# Reading a minibinder interface on FliS

A single tryptophan, the only one in the target chain, sits on a helix among the hydrophobic side chains of this binding site. The target is FliS, a flagellar secretion chaperone from Burkholderiales, and the binder is a 68-residue helical protein. All structures and binding effects here are inferred by computation, not observed in experiments.

Target sequence: MFAAANPFRTPSFNAQSNAYRQIGVTSAVDGANPHRLVGMLYEGLLESIAEARGALRTGNVEMKCRSVSRAVRIVEEGLKGGLDLQSGGEIAANLSLVYGYVSQRLTMANLQNDDAMLQQCAELIQPLREAWTQIGAAVAAQPLVVNG

Starting binder: SKKEEIQELMDKFIQVFYQTGDEEEMEKLVEEMLELAESEEEKEKVKTRVEILKMLLIAYPFWKSLLN

This is the structural model for those sequences.
Amino acid sequence: MFAAANPFRTPSFNAQSNAYRQIGVTSAVDGANPHRLVGMLYEGLLESIAEARGALRTGNVEMKCRSVSRAVRIVEEGLKGGLDLQSGGEIAANLSLVYGYVSQRLTMANLQNDDAMLQQCAELIQPLREAWTQIGAAVAAQPLVVNG
Amino acid sequence: SKKEEIQELMDKFIQVFYQTGDEEEMEKLVEEMLELAESEEEKEKVKTRVEILKMLLIAYPFWKSLLN
């Protein structure tokens, strides 16, 4: 285990751990590869949005607020927290802006009880999740042996 | 069939990025996908998906640990 000897700063590591706790994944995180971990964050985000929409429909304000708060933390701490802004440069920064927009829209939808805004957030995230899944499938399907 | 061919080219685009990062080959794959697209709407969808794939591959480099 490298947590205590990890050269990365503790706050960044803790932020991602909190995001995984939001989707109920704690012990599996230790054994999962990095691609699956990000996939779980996308899945958890979409599930949190769906839960918030359901709570809106039933008038369950407390559940709606908790579900939106969980969604925002998955975006901010997990998805944004996992970005490599150093190596990814402008492209990683652009994705960070997309996530910031989603976070802001989730918060606004919660304040305004706006189901259409929640739907729009899910629609923005869905193509990211789909592309991420495609990346994993394409890598797993490679017939070539990787040298090195 | 054309949709399936575009899908196969996108998978190869990912594989080329993963194995070598050869930008010239990646550009040729994008050009091929755009030639198979039958409308401006389909071309826009291809461009959007390619941009998303590139963004994710670059922004989350820890997936490279799959290379070993």
């Amino acid at each position: 285990m490298f947590a205590a000897a990890n050269p990365f700063r503790t706050p960044s590591f803790n932020a991602q751990s909190n995001a995984y706790r939001q989707i109920g994944v704690t012990s599996a995180v230790d054994g999962a590869n990095p691609h699956r971990l990000v996939g779980m964050l996308y899945e958890g985000l979409l599930e949190s949005i769906a839960e918030a929409r359901g709570a809106l429909r039933t008038g369950n304000v407390e559940m709606k607020c908790r579900s939106v708060s969980r969604a925002v933390r998955i975006v901010e701490e997990g998805l944004k927290g996992g970005l490599d802004l150093q190596s990814g440069g402008e492209i990683a920064a652009n994705l960070s802006l997309v996530y910031g927009y989603v976070s802001q829209r989730l918060t606004m939808a919660n304040l305004q009880n706006d189901d259409a805004m929640l739907q729009q957030c899910a629609e923005l995230i869905q193509p990211l999740r789909e592309a991420w899944t495609q990346i994993g499938a394409a890598v797993a399907a490679q017939p070539l042996v990787v040298n090195g | 069939s054309k949709k399936e061919e575009i899908q196969e080219l996108m998978d190869k685009f990912i594989q080329v990025f993963y194995q070598t990062g050869d930008e010239e080959e990646m550009e040729k794959l994008v050009e091929e996908m755009l030639e198979l697209a039958e409308s401006e709407e389909e071309k826009e969808k291809v461009k959007t998906r390619v941009e998303i794939l590139k963004m994710l591959l670059i922004a989350y480099p820890f997936w490279k640990s799959l290379l070993n």

The binder meets the target through helix 1, helix 3 and the loop that follows. Every mutation is in the binder, and each mutant is built on and compared with the reference, the best design so far.

## Mutant 1

Q: True or false: Asp11 to Pro with Tyr60 to Leu is predicted to cost binding.

A: True, and the loss is large. Pro11 gives up a hydrogen bond to target Gln134. In the loop, Leu60 keeps target Trp132 but loses tyrosine's hydrogen bonds to Tyr99 and the Leu79 backbone. The mutations are not separated, but proline may disrupt helix 1.

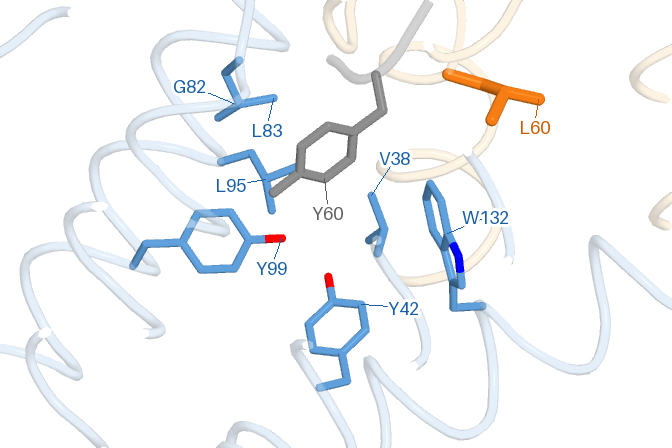
Tyr60 to Leu near target Tyr99 and Trp132, with the old side chain gray, the new one orange and target residues blue. Dashes in these pictures mark polar contacts in a single prediction; only those that persist from model to model count as bonds in the text.

## Mutant 2

Q: Is Asp11 to Trp with Met55 to Trp a stronger predicted binder than the reference?

A: No, far weaker, with no reliable placement on the target. Asp11 bonded to target Gln134, and Met55, in helix 3, lay against target Ile91 and Leu95. The bulky rings may not fit.

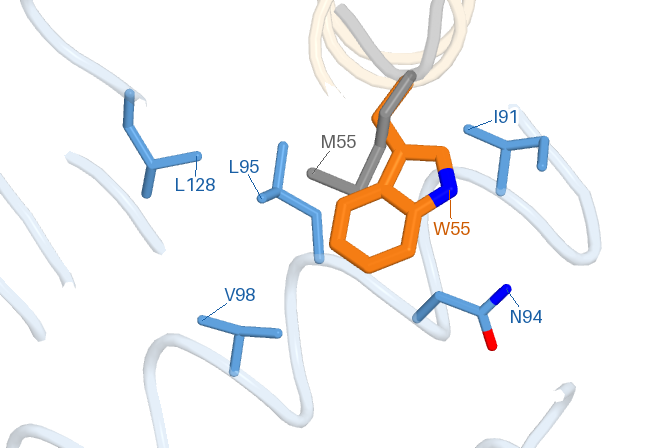
Met55 to Trp near target Ile91 and Leu95.

## Mutant 3

Q: How does Ile14 to Phe with Gln15 to Arg stack up on predicted binding?

A: Far behind, and its position is uncertain. Ile14, in helix 1, nestled against target Gln134, Ile135 and Ala138, while Gln15 hydrogen-bonded to the Ala138 backbone. Phenylalanine may crowd that spot.

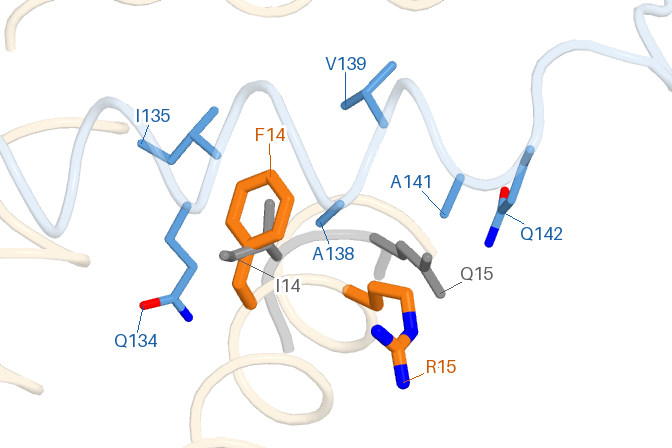
Ile14 to Phe and Gln15 to Arg near target Ile135, Ala138 and Gln142.

## Mutant 4

Q: True or false: Ile58 to Val with Ala59 to Glu is expected to lose binding.

A: False; binding is about the same. At the end of helix 3, Val58 keeps target Ile91 but loses Gly88. Glu59 trades a backbone hydrogen bond with target Asp84 for bonds to the Ala92 and Leu95 backbones. Gains and losses may cancel.

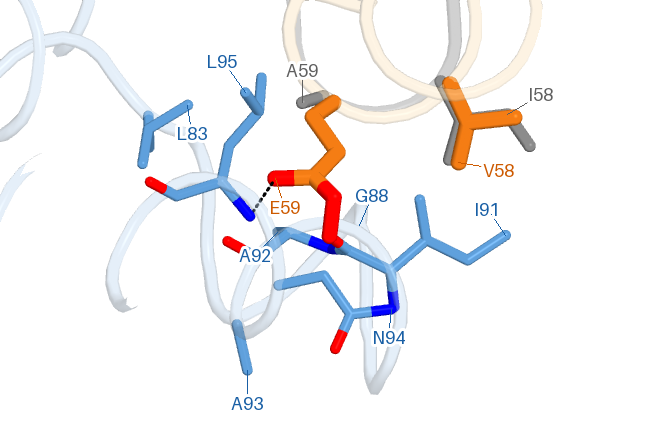
Ile58 to Val and Ala59 to Glu near target Ile91, Ala92 and Leu95.

## Mutant 5

Q: Does Leu57 to Tyr with Ile58 to Gln bind more strongly in the model?

A: No, much more weakly, without a trustworthy binding mode. Leu57 touched target Ile135, and Ile58 covered Gly88 and Ile91. Added bulk or polarity probably suits these nonpolar contacts poorly.

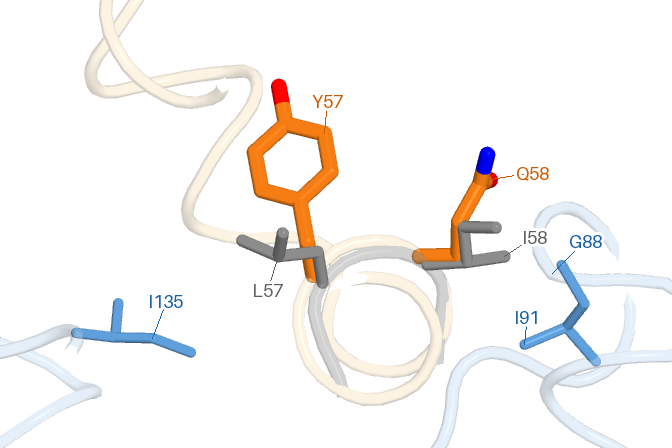
Leu57 to Tyr and Ile58 to Gln near target Gly88, Ile91 and Ile135.

## Mutant 6

Q: Where does Gln15 to Arg with Trp63 to Gln stand on computed binding?

A: Ahead, so it becomes the reference. Arg15 rests against target Gln142 without the bond to Ala138. Loop residue 63 leaves target Trp132 and only grazes Pro34 and His35. These contacts do not explain the gain, but tolerance of Arg15 points toward Phe14 as the problem in mutant 3.

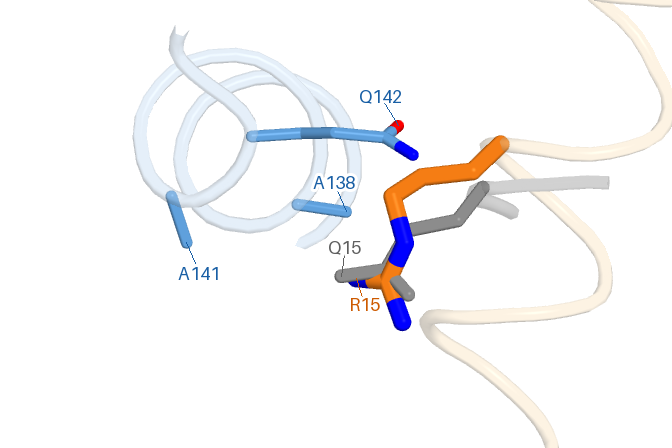
Gln15 to Arg near target Ala138 and Gln142.

## Mutant 7

Q: True or false: Gln19 to Glu with Leu56 to Met lowers predicted binding.

A: True. Residue 19, in helix 1, makes only glancing contact before and after. Met56 keeps target Ala131 and Trp132 but exchanges Ile135 for Leu95 and Leu128. The binder shifts, and its Arg49 loses a salt bridge to target Glu130. Branched leucine may seat helix 3 better.

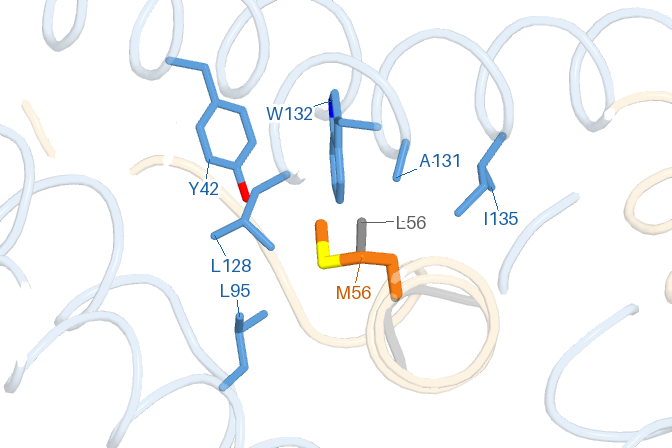
Leu56 to Met near target Leu128, Trp132 and Ile135, with the old binder laid onto the new pose.

## Mutant 8

Q: Is Ile14 to Glu with Pro61 to Lys expected to outbind the reference?

A: No, it is far weaker and has no dependable docked position. Glutamate puts a charge where Ile14 met target Ile135 and Ala138, which is probably costly. Replacing Pro61, which lay against target Asp84, could also loosen the loop.

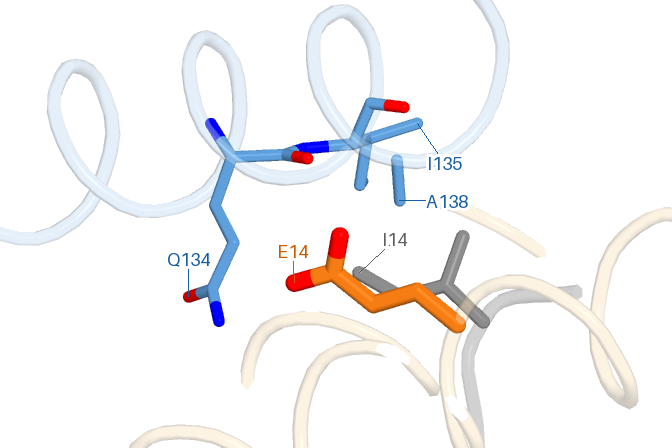
Ile14 to Glu near target Gln134, Ile135 and Ala138, with the mutant laid onto the earlier pose.

## Mutant 9

Q: How does Leu57 to Val with Ile58 to Phe compare on modelled binding?

A: It falls behind. The shorter Val57 hardly reaches target Ile135, and Phe58 keeps Ile91 but loses Gly88. Both remain hydrophobic, suggesting that shape matters too.

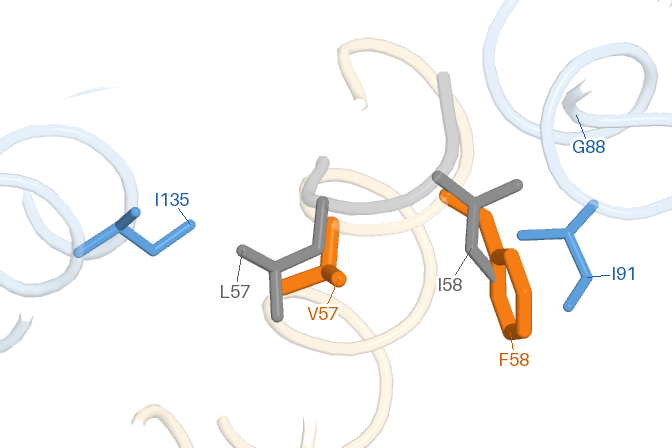
Leu57 to Val and Ile58 to Phe near target Gly88, Ile91 and Ile135.

## Mutant 10

Q: True or false: Glu51 to Asn with Phe62 to Leu would cost predicted binding.

A: False; it gains binding and becomes the reference. Residue 51, in helix 3, has no lasting target contact either way. Leu62 keeps phenylalanine's contacts with target Pro34 and Trp132 and adds His35, while binder Tyr60 gains target Val38. The loop may settle better, though Asn51 could contribute indirectly.

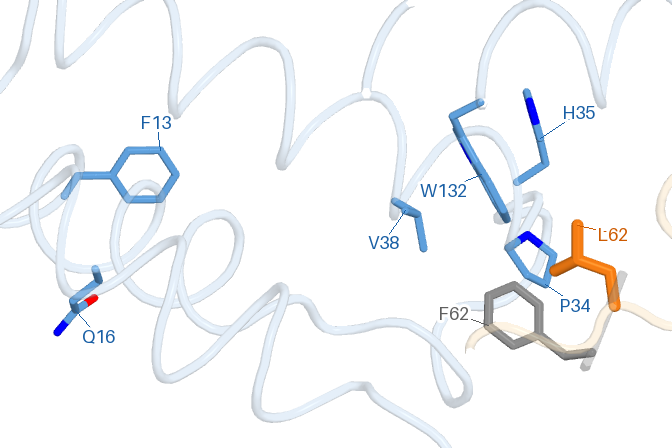
Phe62 to Leu near target Pro34, His35 and Trp132.

## Mutant 11

Q: Is Gln19 to Asn with Ile58 to Pro computed to be the stronger binder?

A: No, it is much weaker. Asn19 merely brushes target Leu144 and Val145, and Pro58 keeps Ile91 but loses Gly88. The binder moves, separating its Leu62 from target Pro34. Proline plausibly distorts the end of helix 3.

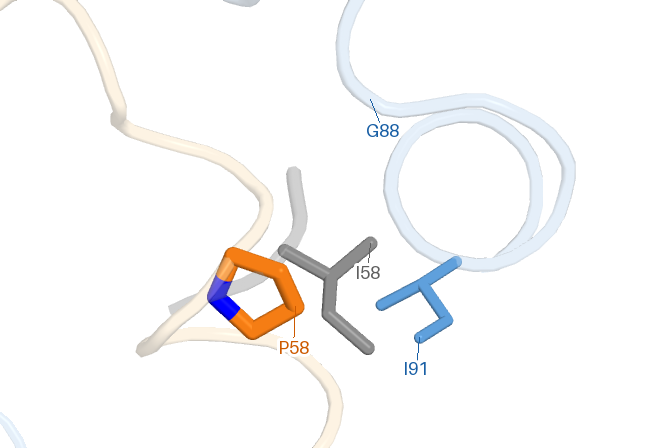
Ile58 to Pro near target Gly88 and Ile91.

## Mutant 12

Q: How does Leu57 to Ile with Ala59 to Val fare in predicted binding?

A: It lands far behind. Ile57 still touches target Ile135, and Val59 keeps the Asp84 backbone bond while adding Leu83 and Ile91. Binder Tyr60 stops packing against target Tyr99. The contacts explain little of so large a drop; two beta-branched residues may strain the helix.

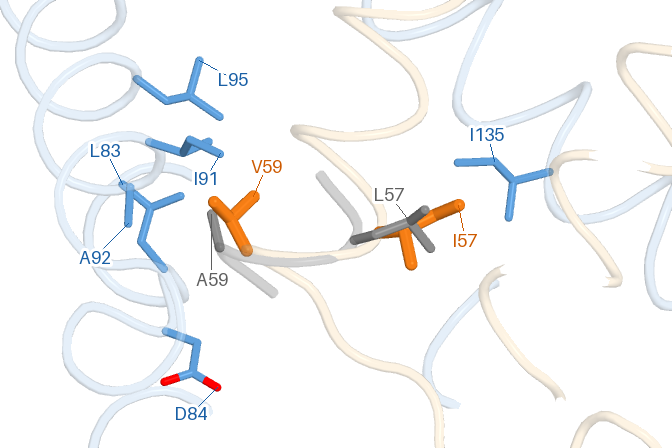
Leu57 to Ile and Ala59 to Val near target Asp84, Ile91 and Ile135.

## Mutant 13

Q: True or false: Lys12 to Glu with Leu62 to Arg is expected to weaken binding.

A: False; binding is essentially retained. Residue 12, in helix 1, stays off the interface. Arg62 loses target His35 and Trp132 and only skims Pro34, while binder Gln63 picks up Trp132. The loop seems able to compensate.

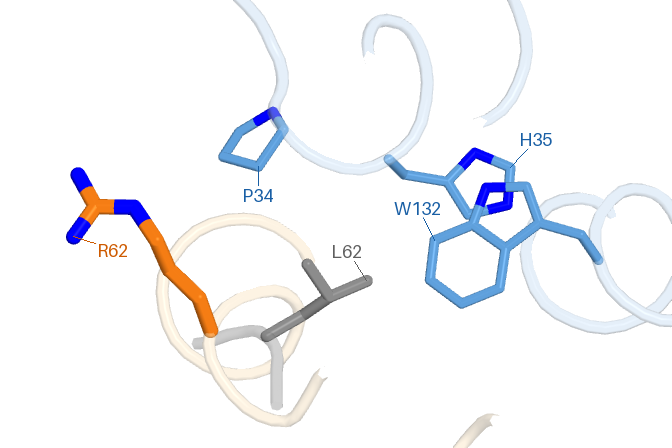
Leu62 to Arg near target Pro34, His35 and Trp132.

## Mutant 14

Q: Is Arg15 to Phe with Leu66 to Val a stronger binder in the model?

A: No, about equivalent. In the current reference, Arg15 hydrogen-bonds to the target Ala138 backbone; Phe15 instead leans on Gln142 and Leu144. Loop residue 66 goes from grazing target Asn33 to touching Pro34. Packing may offset the lost bond.

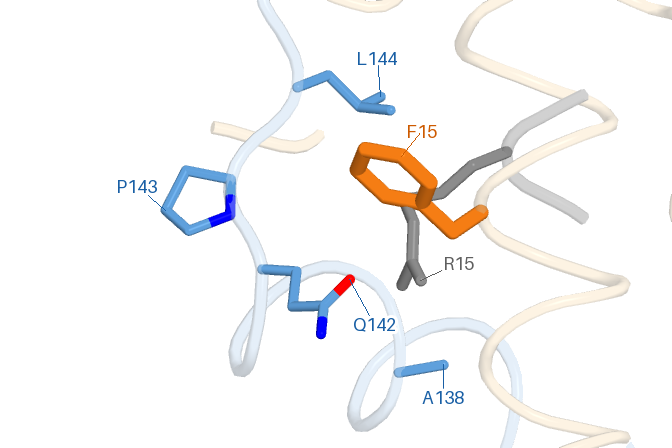
Arg15 to Phe near target Ala138, Gln142 and Leu144.

## Mutant 15

Q: How does Leu53 to Phe with Ala59 to Tyr measure up on predicted binding?

A: Far behind, with no convincing fit. Leu53, in helix 3, sat against target Ala131 and Ile135, and Ala59 against Ala92. Either aromatic ring could be too large.

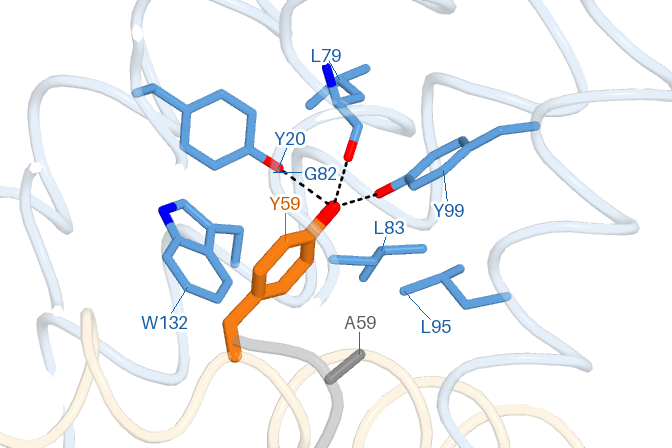
Ala59 to Tyr near target Leu83, Leu95 and Tyr99.

## Mutant 16

Q: True or false: Arg49 to Lys with Ala59 to Glu reduces computed binding.

A: True, sharply. Lys49 keeps the hydrogen bond to target Gln134 but loses the Glu130 salt bridge. Glu59 adds a bond to the target Leu95 backbone, and the binder shifts. Glu59 was tolerated in mutant 4, so suspicion falls on Lys49, although the backgrounds differ.

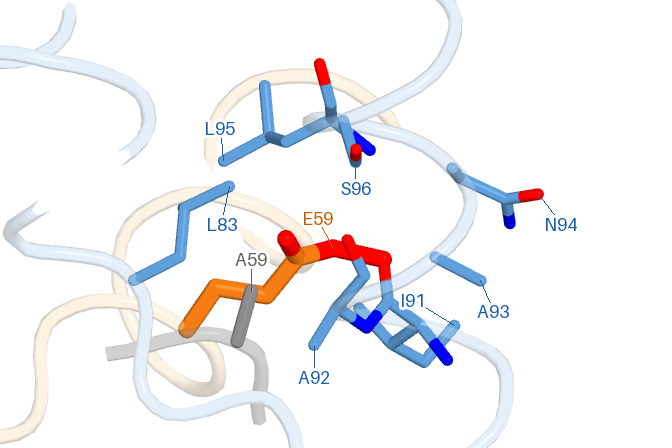
Ala59 to Glu near target Leu83, Ala92 and Leu95.

## Mutant 17

Q: Is Tyr60 to Ile with Leu67 to Ile predicted to bind more strongly?

A: No, about equally. Ile60 keeps target Val38 and Trp132 but loses Gly82, Leu83 and both hydrogen bonds, and loop residue 67 lets go of target Val139. The contacts do not explain this tolerance. Tyrosine's bonds appear dispensable, which casts more suspicion on Pro11 in mutant 1.

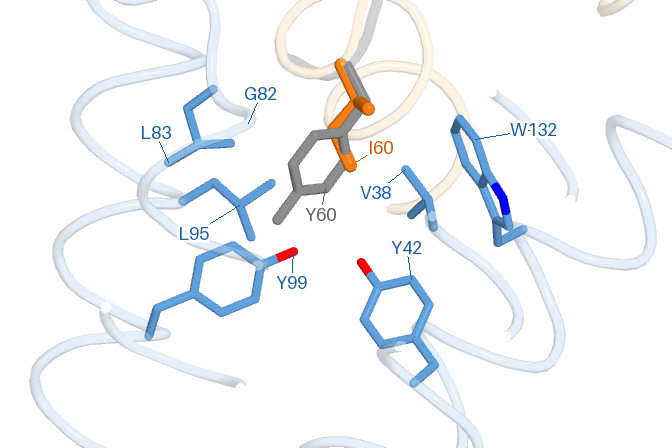
Tyr60 to Ile near target Val38, Tyr99 and Trp132, with the old binder laid onto the new pose.

## What the target wants from a binder

The best design is mutant 10, which carries Gln15 to Arg, Glu51 to Asn, Phe62 to Leu and Trp63 to Gln. It is predicted to bind better than the start, with a confidently modelled interface.

Final binder: SKKEEIQELMDKFIRVFYQTGDEEEMEKLVEEMLELAESEEEKEKVKTRVNILKMLLIAYPLQKSLLN

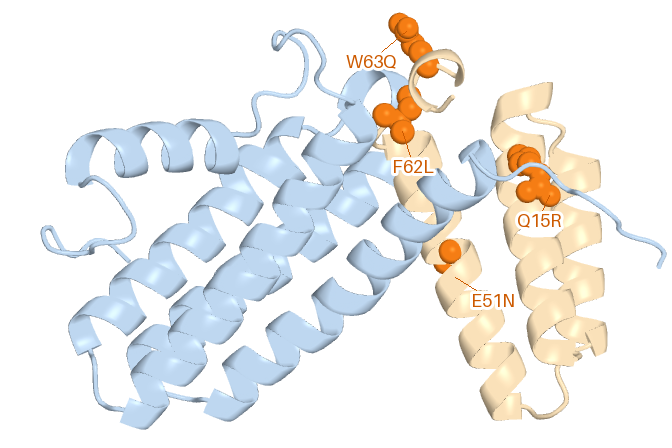
The final complex, with the target pale blue, the binder pale orange and side chains that differ from the start as orange spheres.

Because mutations came in pairs, lessons about single positions are inferences. The predictions favor medium-sized aliphatic side chains at the center: binder Ile14, Ile52, Leu53, Leu56 and Leu57 along the target helix bearing Ala131, Trp132 and Ile135, with Met55 and Ile58 on target Ile91. They also favor binder Arg49 paired with target Glu130, Asp11 bonded to target Gln134, and alanine as the safest choice at binder position 59.

In the loop, the best design places Tyr60 and Leu62 against target Trp132, though isoleucine at 60 and arginine at 62 are each tolerated. Binder position 15 also accepts varied chemistry. The predictions argue against proline within the helices, charge at position 14, and large aromatic rings in the closely packed center.